The target is a four helix bundle protein from Coriobacteriales.

Target sequence: MSQVFQRNRKEADTDFLSLAADIRLEVLSLVSNENVVPKRKRLILGVPMAETARSLVYNVNRANRFYPSNSFNVLERKRYLGLAMADCDQLEQDFQCLIAMKCTTASELERISGMIRDEADKVSKKRKYTRIIGRESAEDRLAAARAETERLEAVVLEQPGGYNA

Starting nanobody (numbered sequentially along the chain): QVQLVESGGGLVQPGGSLRLSCAASGFTFSSYSMNWYRQVPGQGLEWVTSITISGYPIYADSVKGRFTVSRDNPKSTVSLQMNSLKPEDTGVYYCMARSYSPSPEKHWGQGTQVTVSS

All structures and binding effects here come from modeling, and none has been tested experimentally.

## Variant 1: I58V

The I58V variant is predicted to outperform the starting nanobody. In CDR2, I58 packs against target R111 and M115. Valine, one carbon shorter, keeps only M115, which binder T52 now touches too. The smaller side chain may let CDR2 settle around the methionine. This variant becomes the parent sequence.

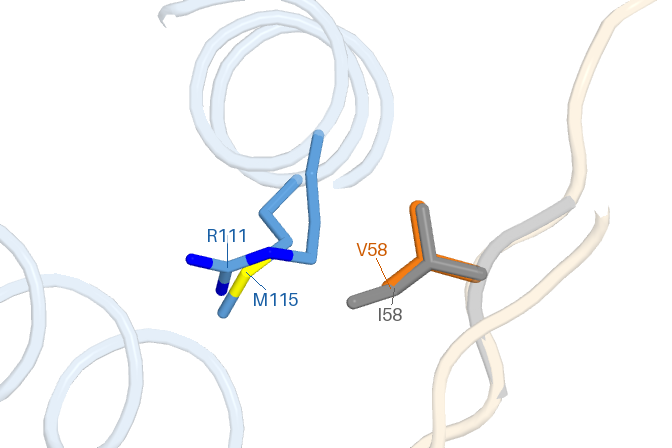
I58V near target R111 and M115, with the old side chain gray, the new one orange and target residues blue. Only one of the repeated predictions is pictured each time, with dashes for its possible hydrogen bonds; the text follows the consensus of the predictions, so the two can differ.

## Variant 2: R98Y

For R98Y, the predicted call is much weaker binding. R98, in CDR3, sits close to target R111, another positive charge. Tyrosine removes that pairing, yet the model finds no reliable binding pose, so the contacts leave the loss unexplained. The parent sequence stays.

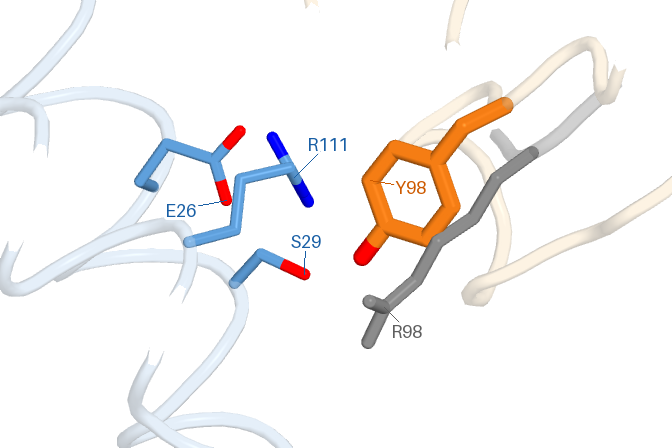
R98Y with target E26, S29 and R111.

## Variant 3: T52Y + P102T

Relative to the parent sequence, T52Y + P102T seems to strongly disfavor complex formation in the model. T52 in CDR2 hydrogen bonds to target D22 and touches M115, while P102 in CDR3 rests on target S32. The variant has no dependable pose. Tyrosine could crowd the D22 site, or losing proline could loosen CDR3, but the two effects can't be separated.

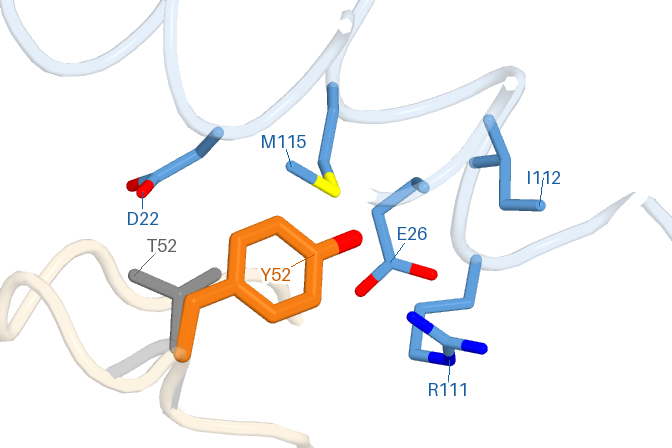
T52Y overlaid on the parent pose, with target D22, E26, R111, I112 and M115.

## Variant 4: Y56F + R98W

Here's what Y56F + R98W does: it sharply lowers predicted affinity. Y56 in CDR2 lies against target L19, D118 and K122 and hydrogen bonds to D118. The pair removes that hydroxyl and puts a bulky ring where R98 neighbors target R111. No convincing complex emerges, and this variant alone can't apportion the loss.

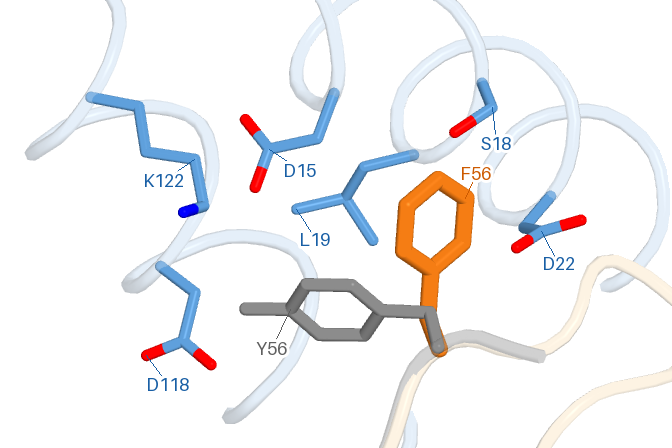
Y56F overlaid on the parent pose, with target D15, S18, L19, D22, D118 and K122.

## Variant 5: Y56F

Y56F alone underperforms the parent sequence in predicted binding. Phenylalanine keeps target L19 but loses the D118 hydrogen bond and the packing against D118 and K122. A ring here apparently needs its hydroxyl to engage those charged residues. The drop is milder than in variant 4, suggesting that R98W adds to the damage there.

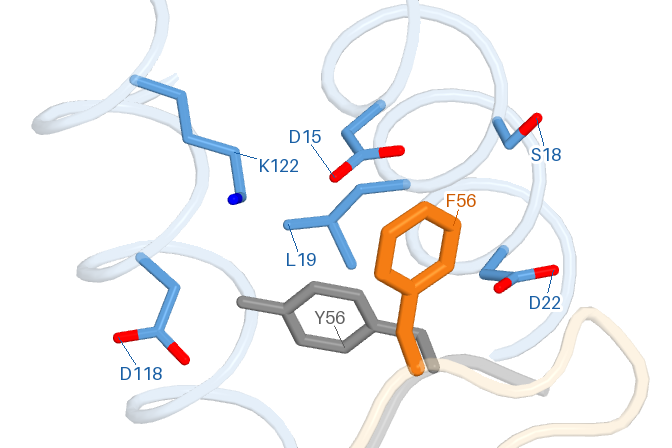
Y56F with target D15, S18, L19, D22, D118 and K122.

## Variant 6: T52H + Y56T

The prediction for T52H + Y56T is greatly reduced binding. Both CDR2 residues normally hydrogen bond to target aspartates, T52 to D22 and Y56 to D118, and with both replaced the nanobody can't be placed reliably. As in variant 3, a ring at 52 may be too large, though neither variant isolates it.

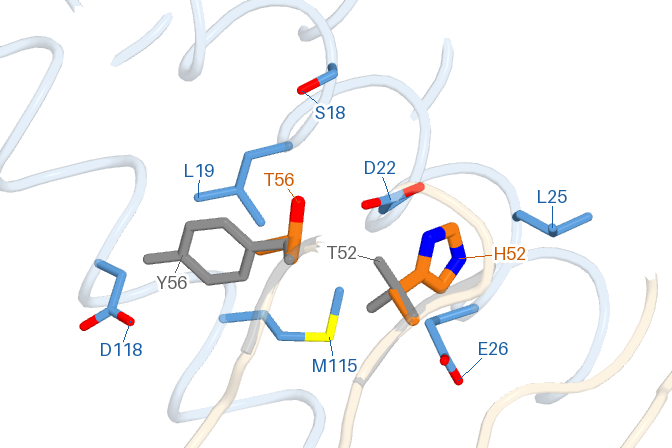
T52H + Y56T overlaid on the parent pose, with target S18, L19, D22, L25, E26, M115 and D118.

## Variant 7: Y56V + S103G

Y56V + S103G appears to favor the modeled complex over that of the parent sequence. V56 gives up target D118 and K122 and packs against D15 and L19. Position 103, in CDR3, makes no stable target contact before or after.

The pose shifts. Framework W47 gains target G114, while binder S50 loses R111, T52 loses M115, and the S101 backbone loses its hydrogen bond to target S29. A compact valine, a more flexible CDR3, or both may allow a better fit. Both mutations carry forward.

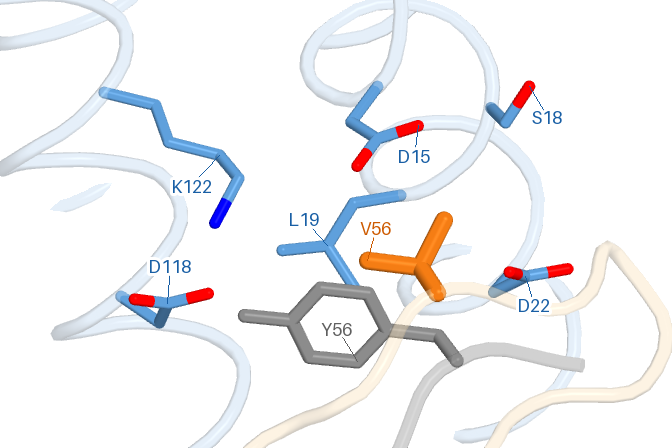
Y56V with target D15, S18, L19, D22, D118 and K122.

## Variant 8: R98Y

On this parent sequence, R98Y raises predicted affinity. Here R98 forms a salt bridge with target E26 but also presses against the like-charged R111. Tyrosine gives up the bridge, packs against R111 without repulsion, and both touches and hydrogen bonds to target S29. Binder V58 also picks up L19, and P104 picks up S29.

The same mutation fares badly in variant 2, so the shifted pose from Y56V + S103G probably makes room for the ring. R98Y joins the parent sequence.

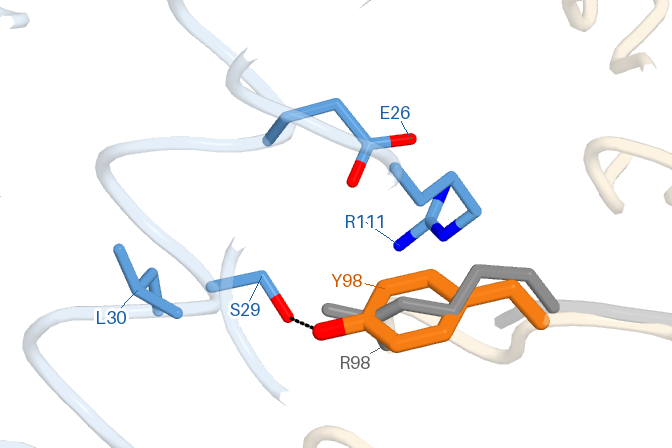
R98Y with target E26, S29, L30 and R111.

## Variant 9: K106Y

K106Y is expected to bind far more weakly than the parent sequence. K106, in CDR3, forms a salt bridge with target E108, whereas tyrosine finds no lasting partner. The pose moves, binder N35 loses R111, and Y98 and P104 lose their packing on S29. The charge pair likely holds this loop in position.

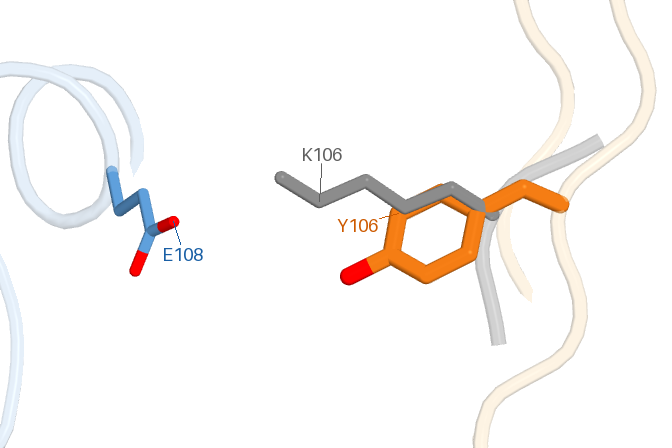
K106Y with target E108.

## Variant 10: S54D

The predicted call on S54D is a large loss of binding. S54, in CDR2, hydrogen bonds to target D22, and the variant yields no trustworthy pose. Aspartate swaps a hydrogen bond donor for a negative charge beside another carboxylate, so repulsion is a plausible cause.

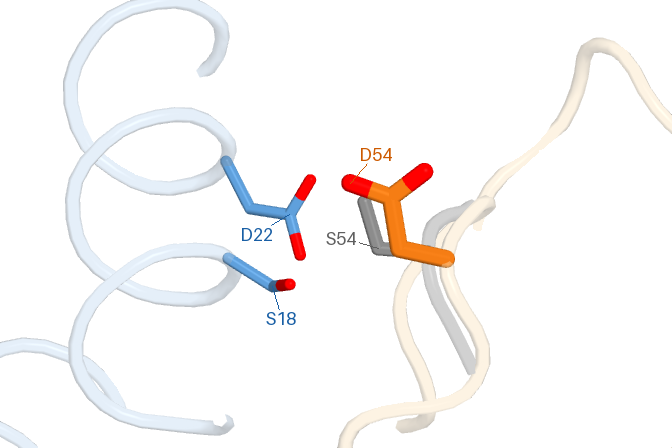
S54D overlaid on the parent pose, with target S18 and D22.

## Variant 11: V56I

V56I seems to leave modeled complex formation essentially unaffected. Isoleucine keeps target D15 and L19 and adds S18, while binder V58 trades L19 for G114. The extra carbon appears to redistribute packing without improving it, so the parent sequence keeps valine.

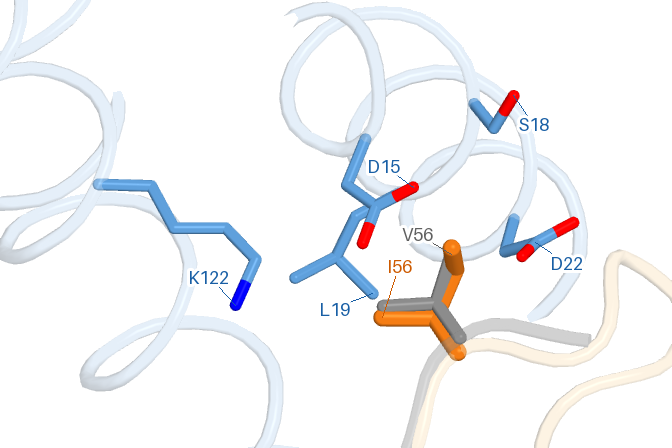
V56I with target D15, S18, L19, D22 and K122.

## Variant 12: S54L

What S54L does is cut predicted affinity steeply. Leucine's side chain can't replace the serine's hydrogen bond to target D22, and no credible pose remains. Since a neutral residue also does this badly, avoiding repulsion is probably not enough: D22 seems to need a donor here.

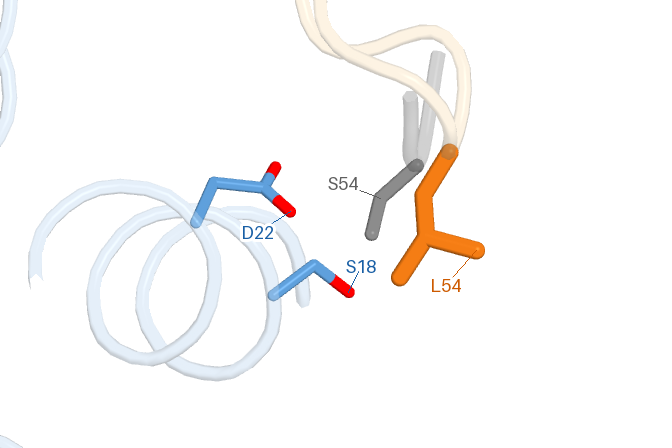
S54L overlaid on the parent pose, with target S18 and D22.

## Variant 13: S54R + Y98G

S54R + Y98G trails the parent sequence in predicted binding. R54 makes a salt bridge and a backbone hydrogen bond with target D22, and packs along S18, A21 and D22. G98 loses target S29 and only grazes R111.

Elsewhere, binder V56 gains S18, and Y100 gains L30 and a hydrogen bond to the E108 backbone, but N35 loses R111 and V58 loses L19 and D118. Arginine looks chemically suited to D22, so the missing tyrosine may be the cost, though neither mutation is tested alone.

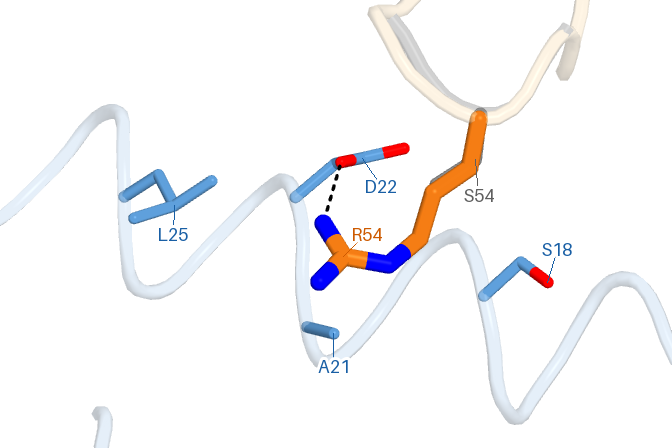
S54R with target S18, A21, D22 and L25.

## Variant 14: S50R + S54D

For S50R + S54D, the model calls for much poorer binding and settles on no clear pose. S50, in CDR2, just brushes target R111 and M115, so arginine could add crowding and repulsion. However, S54D alone already disrupts the modeled complex, presumably at target D22, so this says little about S50R.

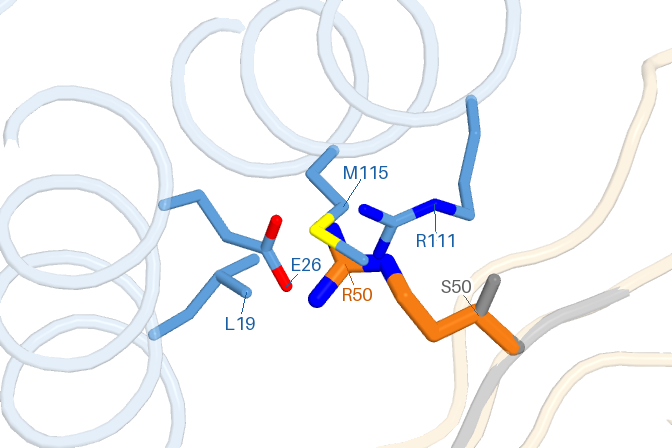
S50R overlaid on the parent pose, with target L19, E26, R111 and M115.

## Variant 15: N35E + V58Q

N35E + V58Q is predicted to strongly disfavor the complex. N35 in CDR1 packs against target R111, and V58 against L19, M115 and D118. Glutamate could in principle pair with R111, but no well-defined pose appears. A polar glutamine on a largely hydrophobic patch may be responsible, as may a partly buried charge at 35.

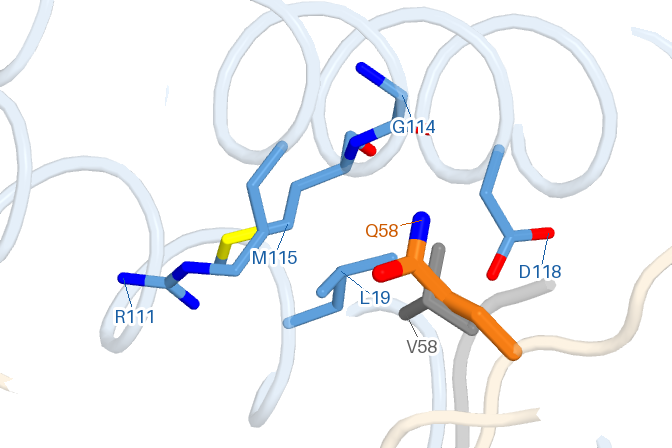
V58Q with target L19, R111, G114, M115 and D118.

## What the target wants

The best design is variant 8, carrying Y56V + I58V + R98Y + S103G. It has a confidently modeled interface and is predicted to bind far better than the starting nanobody.

Final sequence: QVQLVESGGGLVQPGGSLRLSCAASGFTFSSYSMNWYRQVPGQGLEWVTSITISGVPVYADSVKGRFTVSRDNPKSTVSLQMNSLKPEDTGVYYCMAYSYSPGPEKHWGQGTQVTVSS

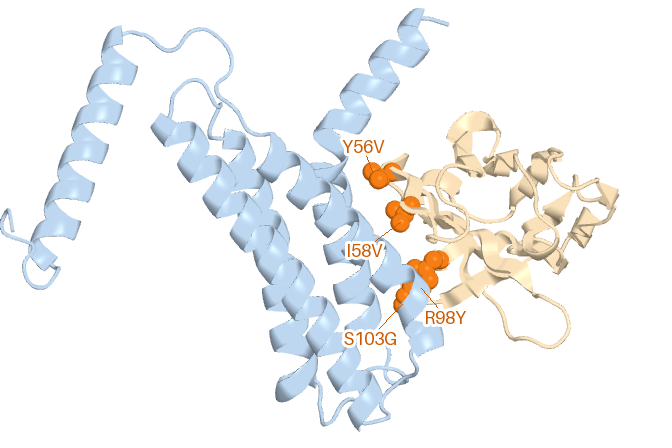
The final complex, with the target pale blue, the binder pale orange and side chains that differ from the start as orange spheres.

In CDR2, the predictions favor small hydrogen bond donors, T52 and S54, facing target D22. Beside them they favor compact hydrophobic residues: valine or isoleucine at 56 against target D15 and L19, and valine at 58 against L19, M115 and D118.

In CDR3, they favor a lysine at 106 for target E108, and a tyrosine at 98 bridging target S29 and R111, though only with V56 and G103 in place. Several contacts are never tested individually: binder Y100 on target L25, E26 and S29, P104 on S29 and N33, N35 on R111, and W47 on E110, R111 and G114.

The predictions argue against acidic or hydrophobic residues at 54, phenylalanine in place of Y56, and giving up the salt bridge at 106. Rings at 52 and a polar residue at 58 are also suspect, but that evidence comes only from paired mutations.